Interviewer: A phenylalanine on a helix is the only aromatic residue at this site on the target, a MoaD/ThiS family protein from Myxococcia. The binder is an antibody Fv.

Target sequence: MVRVEFASHLGRTLGVREARVEAGSVRELLRALSRTHGRPFDEAVRSCKVIVNGTNVAFLQGERTRLADGDEVVLLPPLAGG

Starting design: VH: QVQLQQSRAELARPGASVKMSCKASGYTSDILNIQWVKQRPGQALEWIGYILIGYDYVKNNQKFKDKATLTADKSSSTAYMQLSSLTSDDSAVYYCAREIAFLMYWGQGTTLTVSS VL: DIVLTQSPAILSVTPGDSVSLSCRASQSIHNRLHWYQQRSHESPRLLITYTSILQSGIPSRFSGNGSGTDFTLNINSVETEDFGMYFCQQYLQTPFTFGGGTKLEIK

This is the structural model for those sequences.
């Protein structure tokens, strides 16, 4: 199970702060979360950064980044008001 | 070339607080992951936590949740760590470290001495 | 918290010897392991990430292998600048804990 945190106002928007998800990649994780949370997730996630074990996936393989059991993933929305 | 410049050595009394800094320079991305690490003389490294400077996000080691407070200033690319209620156990070298892709950069360390 | 146990604590060798340093995790960390070198009075220096990926500028005499719970840092033909402390760190889950270190010293 990958450990997911919905950080900041994202957790309030979805009504949940964390989840445990079976996924082998960031792409699979995002698809699984989309199935669970629907349109509110789909709209919010487009502006989020994805952090895997403290590293922005932009410095890894993006959505193709492989995930292992126990990895910590944080979905970070943009800062409100800067 | 990325560099991390840490603030100068600190001498403090028990019960006081100190705030040390870690300024990142060189190429920077939209997000700066700054990690903080403690090392007492002759001992192993202890992970304190990390802060994402471009975002309002901190992850703390539970051991340090009431000891260390991590903050940052995005405009100056500077991370801060405040240590409160100091005791002699807080005497150590404190490092900041930054991860970019496959590279890890370390500051030079800030030595804190707490003496009664 | 994931505990990393390094062995041996002290390794005494002559320049030119080849050595292996062990890091053992209390649970699987897959390949989420860093290796660091720390010389006296210096900051740590990242040698290897993802168990086996050598950092730019690190000599090829350093290598890493392992997976799951058992990991090894290898130094082929130790040079005088290699003496110092070596630490492993896991980054699978917070807190991103360190091992206790191995001191590589001249015999």
């Amino acid at each position: 199970m990958v450990r997911v945190e919905f950080a900041s106002h994202l957790g309030r928007t979805l009504g949940v702060r964390e989840a445990r998800v079976e996924a082998g990649s960031v792409r699979e994780l995002l698809r699984a979360l989309s199935r669970t949370h629907g349109r509110p997730f789909d709209e919010a996630v487009r502006s989020c950064k994805v952090i895997v074990n403290g590293t922005n996936v932009a410095f890894l393989q993006g959505e193709r980044t492989r995930l292992a059991d126990g990895d910590e993933v944080v979905l970070l929305p943009p800062l409100a008001g800067g | 070339q990325v560099q991390l410049q840490q603030s100068r050595a600190e001498l403090a009394r028990p019960g006081a607080s100190v705030k040390m800094s870690c300024k990142a320079s060189g190429y920077t991305s939209d997000i700066l992951n700054i990690q903080w690490v403690k090392q007492r003389p002759g001992q192993a490294l202890e992970w304190i936590g990390y802060i994402l400077i471009g975002y309002d996000y901190v992850k703390n080691n539970q051991k340090f949740k009431d000891k260390a407070t991590l903050t940052a200033d995005k405009s100056s690319s500077t991370a801060y760590m405040q240590l409160s209620s100091l005791t002699s156990d807080d005497s150590a070298v404190y490092y900041c470290a930054r991860e970019i892709a496959f590279l890890m950069y370390w500051g030079q360390g800030t030595t804190l001495t707490v003496s009664s | 918290d994931i505990v990393l146990t390094q062995s041996p604590a002290i390794l005494s060798v002559t320049p030119g010897d080849s050595v292996s340093l062990s890091c053992r995790a209390s649970q699987s960390i897959h390949n989420r392991l860093h290796w660091y070198q720390q010389r006296s009075h210096e900051s740590p220096r990242l040698l290897i990430t993802y168990t086996s990926i050598l950092q730019s500028g690190i000599p090829s005499r350093f290598s890493g292998n392992g997976s799951g719970t058992d990991f090894t840092l290898n130094i082929n033909s130790v040079e005088t600048e290699d003496f110092g402390m070596y630490f492993c760190q896991q980054y699978l889950q917070t807190p991103f804990t360190f091992g206790g270190g191995t001191k590589l010293e001249i015999k």

How should we read what follows?

Designer: Structures and binding effects alike are model predictions, so experiments might show something different. Numbering is sequential along each chain. HC and LC mark the antibody's heavy and light chains, and unmarked residues, like that phenylalanine, F59, belong to the target.

Interviewer: What does LC L92Y do in CDR-L3?

Designer: It is predicted to bind far more weakly than the starting design. The leucine lies against G70 and D71, while the tyrosine candidate has no reliable pose. The larger ring may not fit beside that loop.

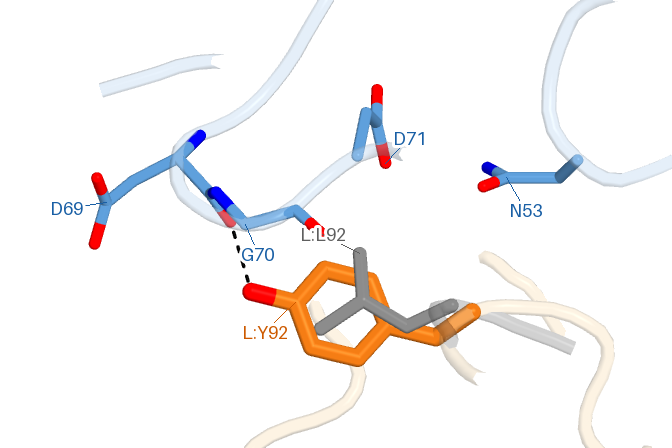
LC L92Y near target G70 and D71, with the old side chain gray, the new one orange and target residues blue. These views use one predicted model apiece and draw its polar contacts as dashes; the description keeps to bonds found in a majority of the models.

Interviewer: And HC I31V+G54P, in CDR-H1 and CDR-H2?

Designer: The modelled interface improves, making this the best design so far. The valine keeps isoleucine's contact with K49 and adds I51. Proline rests on L79, which glycine only grazed, and may stiffen the loop. HC D30 also reaches K49, while HC Y55 shifts from K49 and P77 to L79. Better nonpolar packing is plausible, but neither change can be credited alone.

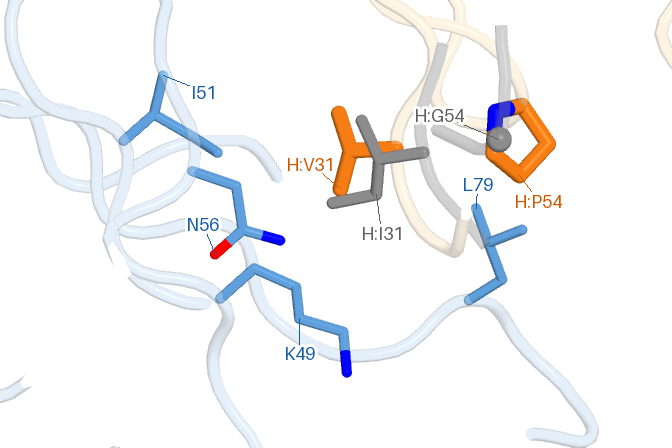
HC I31V+G54P with target K49, I51 and L79.

Interviewer: What about LC F96W in CDR-L3?

Designer: It scores above the best design so far and is carried forward. Phenylalanine contacts N53, and tryptophan covers G54 as well. Glycine leaves its backbone exposed, which probably suits a broad ring. HC L52 gains L76, although HC Y50 leaves G54 and LC Y91 loses its backbone hydrogen bond to N53.

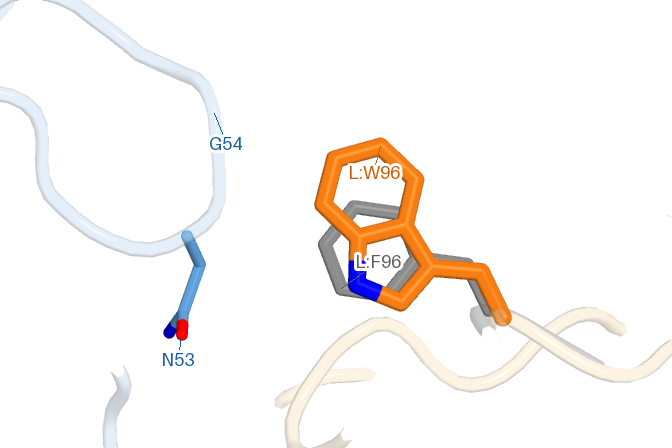
LC F96W beside target N53 and G54.

Interviewer: How does HC Y57F fare in CDR-H2?

Designer: It is predicted to be neutral, so tyrosine stays. The ring still lies over E5, A7 and V74, but loses L76 contact and the hydrogen bond to E5. The hydroxyl seems dispensable.

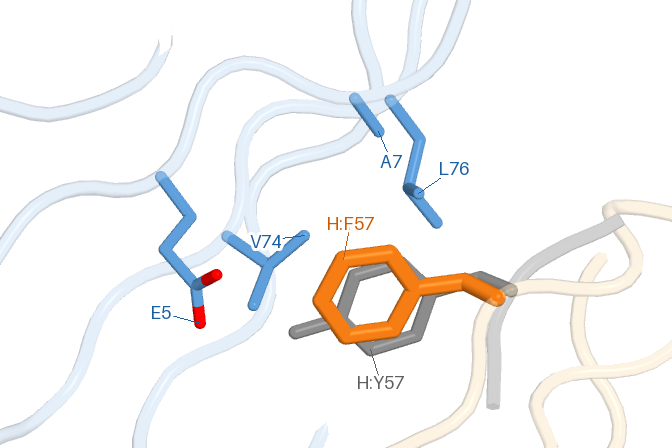
HC Y57F with target E5, A7, V74 and L76.

Interviewer: Suppose we take HC N33S+Y57R, across CDR-H1 and CDR-H2?

Designer: The modelled interface deteriorates sharply, and no dependable pose emerges. Serine may be too short for asparagine's hydrogen bond to the G54 backbone, and arginine may suit the nonpolar A7, V74 and L76 poorly. Either could be responsible.

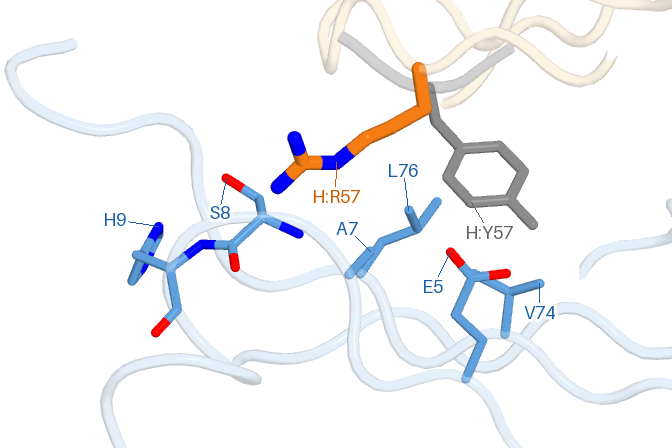
HC Y57R, laid onto the earlier design's pose, near target E5, A7, V74 and L76.

Interviewer: What about HC S29R+E99T, in CDR-H1 and CDR-H3?

Designer: The pair scores level with the best design so far and is set aside. Serine only brushed F59, glutamate hydrogen-bonded to T55, and neither replacement holds a steady contact. That bond apparently contributes little.

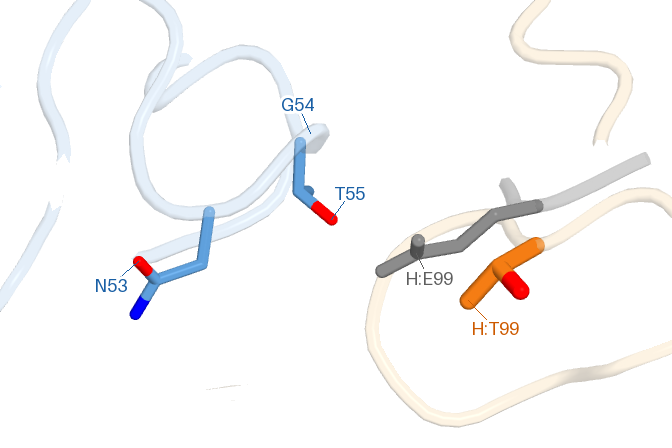
HC E99T near target G54 and T55.

Interviewer: And HC Y55F with LC T94D, in CDR-H2 and CDR-L3?

Designer: That candidate is far inferior by the score. Threonine hydrogen-bonds to E72 through both backbone and side chain, whereas aspartate puts a negative charge beside it. Phenylalanine keeps L76 but trades L79 for K49, and LC W96 leaves G54. Repulsion is a likely culprit, despite a new salt bridge from HC K59 to E72, but the changes are not separated.

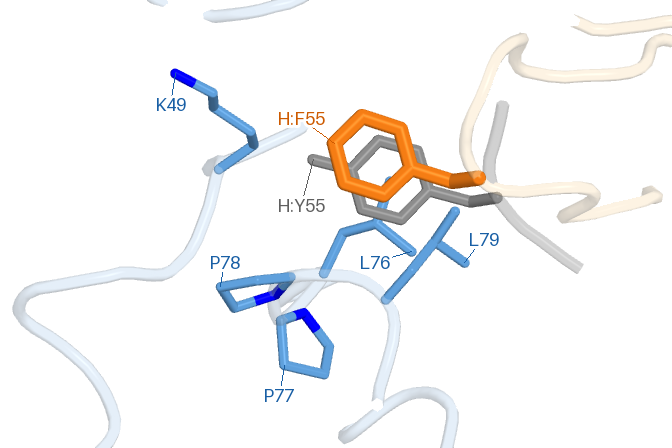
HC Y55F with target K49, L76 and L79.

Interviewer: What does HC I100V do in CDR-H3?

Designer: Predicted binding is essentially unchanged, so isoleucine remains. Its faint contact with F59 disappears with the shorter valine, as does the bond from HC E99 to T55. Neither seems to bear much load.

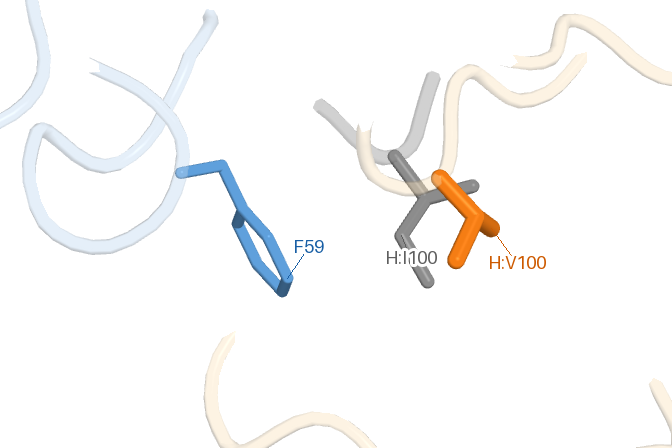
HC I100V near target F59.

Interviewer: And HC Y55Q in CDR-H2?

Designer: This is predicted to be neutral and is not kept. Glutamine retains L76 but gives up L79, which HC K74 now contacts, perhaps compensating. A ring appears optional here.

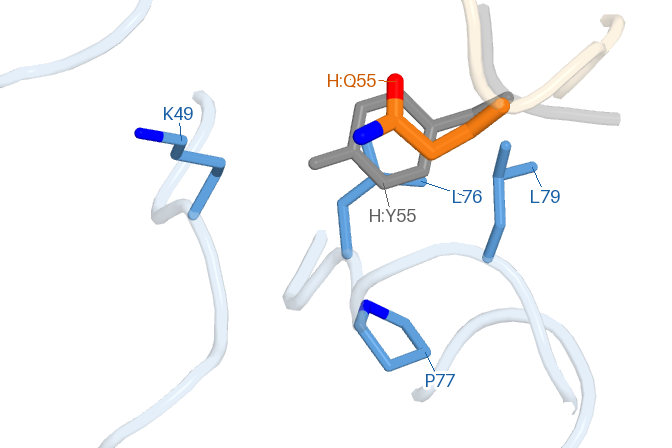
HC Y55Q with target L76 and L79.

Interviewer: What happens with LC T94R in CDR-L3?

Designer: It is predicted to be strongly deleterious. Arginine forms a salt bridge with E72 and a hydrogen bond to the N53 backbone, but threonine's bonds to E72 are gone. HC Y57 leaves A7 and L76, HC L52 leaves L76, and HC K59 sits near the like-charged R3. The long side chain probably disturbs the fit more than its charge helps.

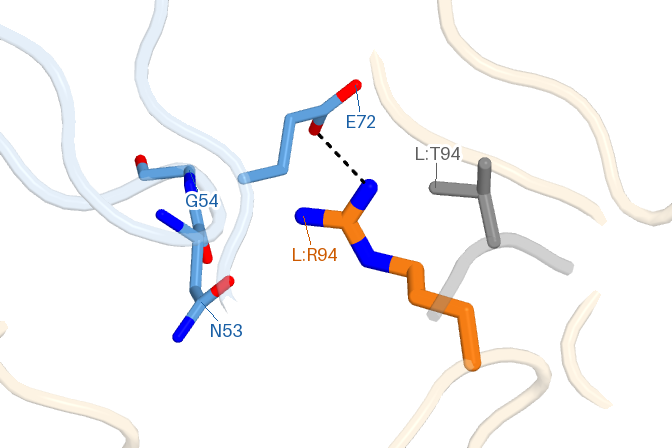
LC T94R with target N53 and E72.

Interviewer: And LC Y91F+Q93Y, in the same loop?

Designer: The score shows no real difference, and the pair is dropped. LC 91 skims N53 either way. The new tyrosine lies on R3 and G70, where glutamine only grazed R3 and E72. LC L92 gains a backbone bond to R3 and HC K59 a salt bridge to E72, but LC T94 loses its bonds to E72. Gains and losses may cancel.

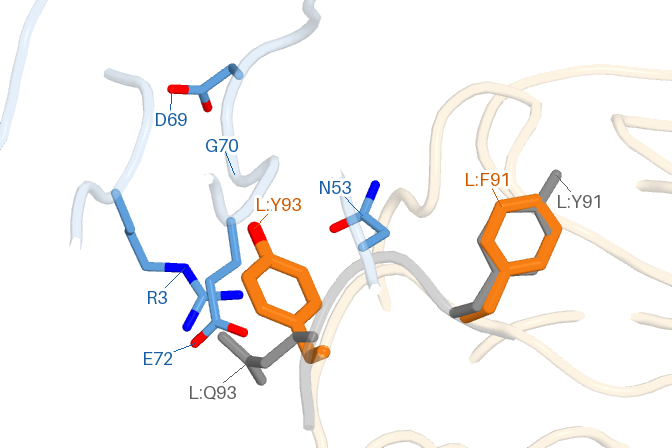
LC Y91F+Q93Y with target R3, N53, G70 and E72.

Interviewer: What about LC H30N+R32Y in CDR-L1?

Designer: It scores far below the best design so far, with no trustworthy pose. Histidine lay against A68 and bonded to the D69 backbone, while arginine paired with D71. Tyrosine cannot supply that charge, so this acidic loop may lose its anchor, though the blame could be shared.

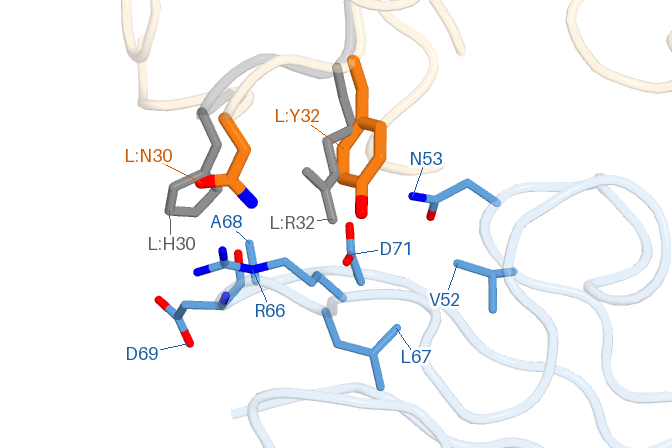
LC H30N+R32Y, laid onto the earlier design's pose, near target A68, D69 and D71.

Interviewer: How about HC F102V in CDR-H3?

Designer: The modelled interface is about as good as before, and phenylalanine stays. Both side chains merely brush L60, which may explain why size matters little.

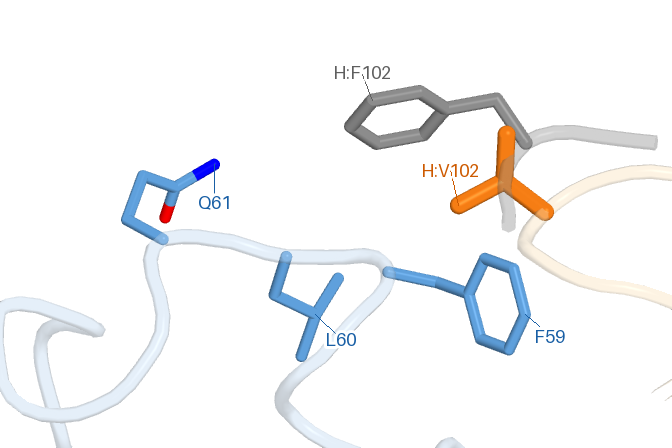
HC F102V near target F59 and L60.

Interviewer: And HC Y27H+E99D, in CDR-H1 and CDR-H3?

Designer: Together they are predicted to be neutral, and neither is kept. HC 27 has no stable target contact in either form. The shorter aspartate only grazes T55, again suggesting that glutamate's hydrogen bond is expendable.

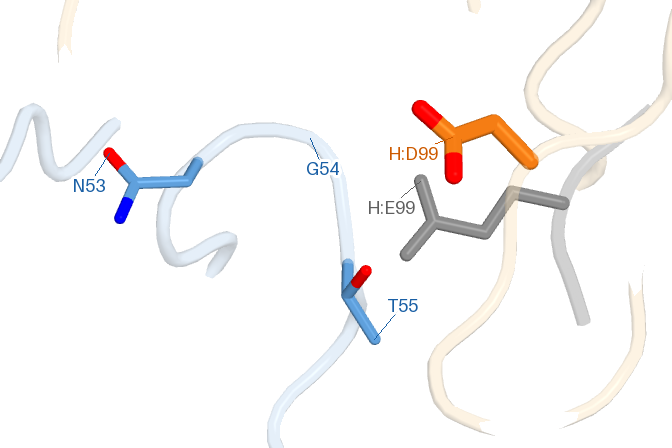
HC E99D near target T55.

Interviewer: What does HC L52W with LC Y50D do, in CDR-H2 and CDR-L2?

Designer: The candidate is predicted to bind much more weakly. Tryptophan contacts I51 and L76 as leucine did, and aspartate loses tyrosine's slight touch on L60. Nearby, HC D30 leaves K49, HC V31 leaves I51 and HC N33 loses its bond to G54. The bulky ring may push CDR-H1 away, though the aspartate could contribute.

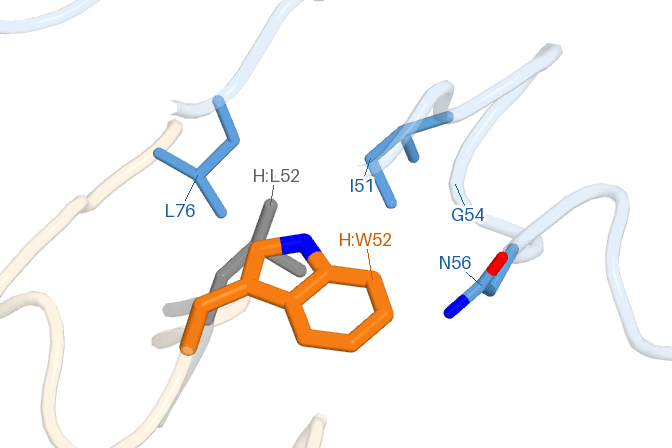
HC L52W with target I51, G54 and L76.

Interviewer: And HC N33G in CDR-H1?

Designer: It is inferior by the score. Glycine has no side chain to bond with the G54 backbone, and HC L52 and HC Y57 both slip off L76. A new bond from HC Y55 to the P77 backbone apparently cannot compensate. Asparagine probably helps position these loops.

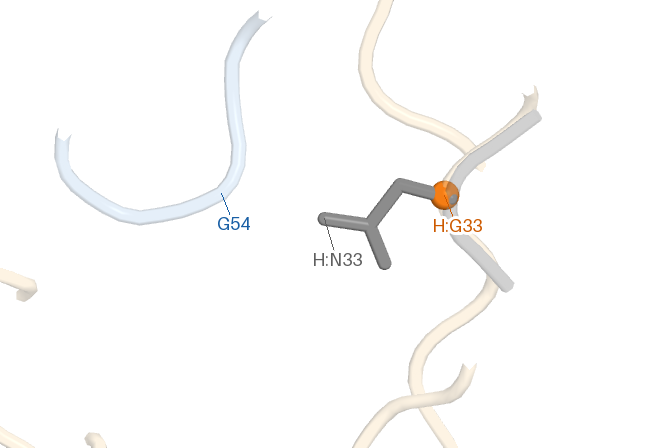
HC N33G near target G54.

Interviewer: What about HC E99H with LC Y91F, in CDR-H3 and CDR-L3?

Designer: It is predicted to bind more tightly and becomes the best design so far. Histidine only brushes T55, where glutamate made a hydrogen bond, and LC 91 still skims N53, so the contacts do not explain the gain. LC Y91F appeared earlier in a neutral pair, but neither change is seen alone.

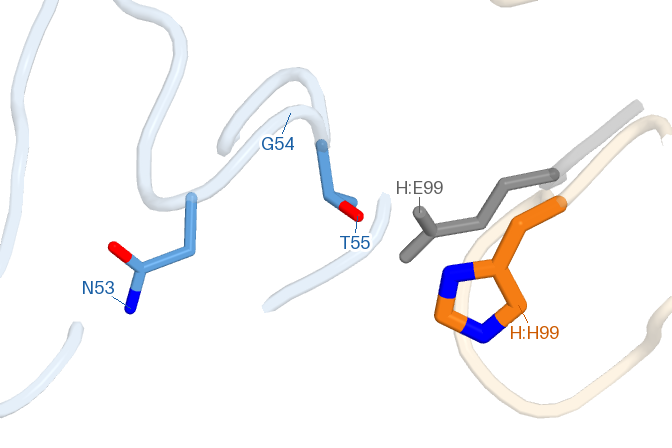
HC E99H and LC Y91F near target N53, G54 and T55.

Interviewer: Which design is best overall?

Designer: The one carrying HC I31V+G54P+E99H and LC Y91F+F96W. It scores far above the start, and its interface is confidently predicted.

Final design: VH: QVQLQQSRAELARPGASVKMSCKASGYTSDVLNIQWVKQRPGQALEWIGYILIPYDYVKNNQKFKDKATLTADKSSSTAYMQLSSLTSDDSAVYYCARHIAFLMYWGQGTTLTVSS VL: DIVLTQSPAILSVTPGDSVSLSCRASQSIHNRLHWYQQRSHESPRLLITYTSILQSGIPSRFSGNGSGTDFTLNINSVETEDFGMYFCQQFLQTPWTFGGGTKLEIK

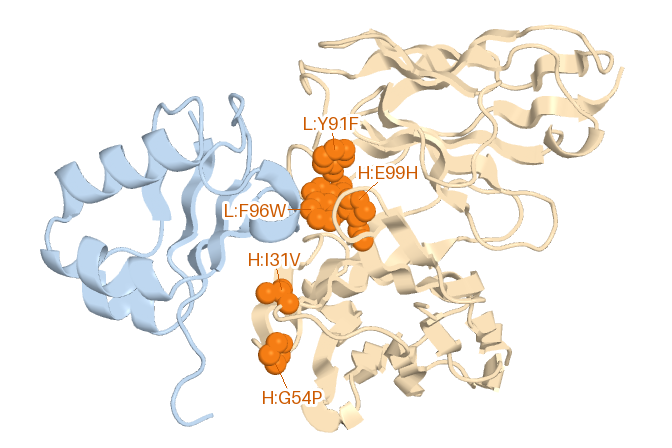
The final complex, target pale blue and binder pale orange, with side chains that differ from the start as orange spheres.

Interviewer: So what does this target want from a binder?

Designer: At the N53 and G54 loop, the predictions favor a broad tryptophan at LC 96 and a hydrogen-bonding asparagine at HC 33. Over I51, L76 and L79, they favor compact nonpolar residues: HC V31, HC L52 and HC P54. A ring at HC 57 covers A7 and V74, with HC K59 pairing with E5 and HC D30 with K49.

Along the acidic stretch from D69 to E72, they favor keeping LC H30, the positive LC R32, the moderately sized LC L92 and the small, polar LC T94. Contacts with T55, F59 and L60 look less demanding, and the favored HC H99 and LC F91 pair remains unexplained.

The predictions argue against tyrosine at LC 92, arginine at LC 94 and glycine at HC 33. Less certainly, because they come in pairs, they also discourage an acid beside E72, extra bulk at HC 52, arginine at HC 57 and losing the charge that faces D71.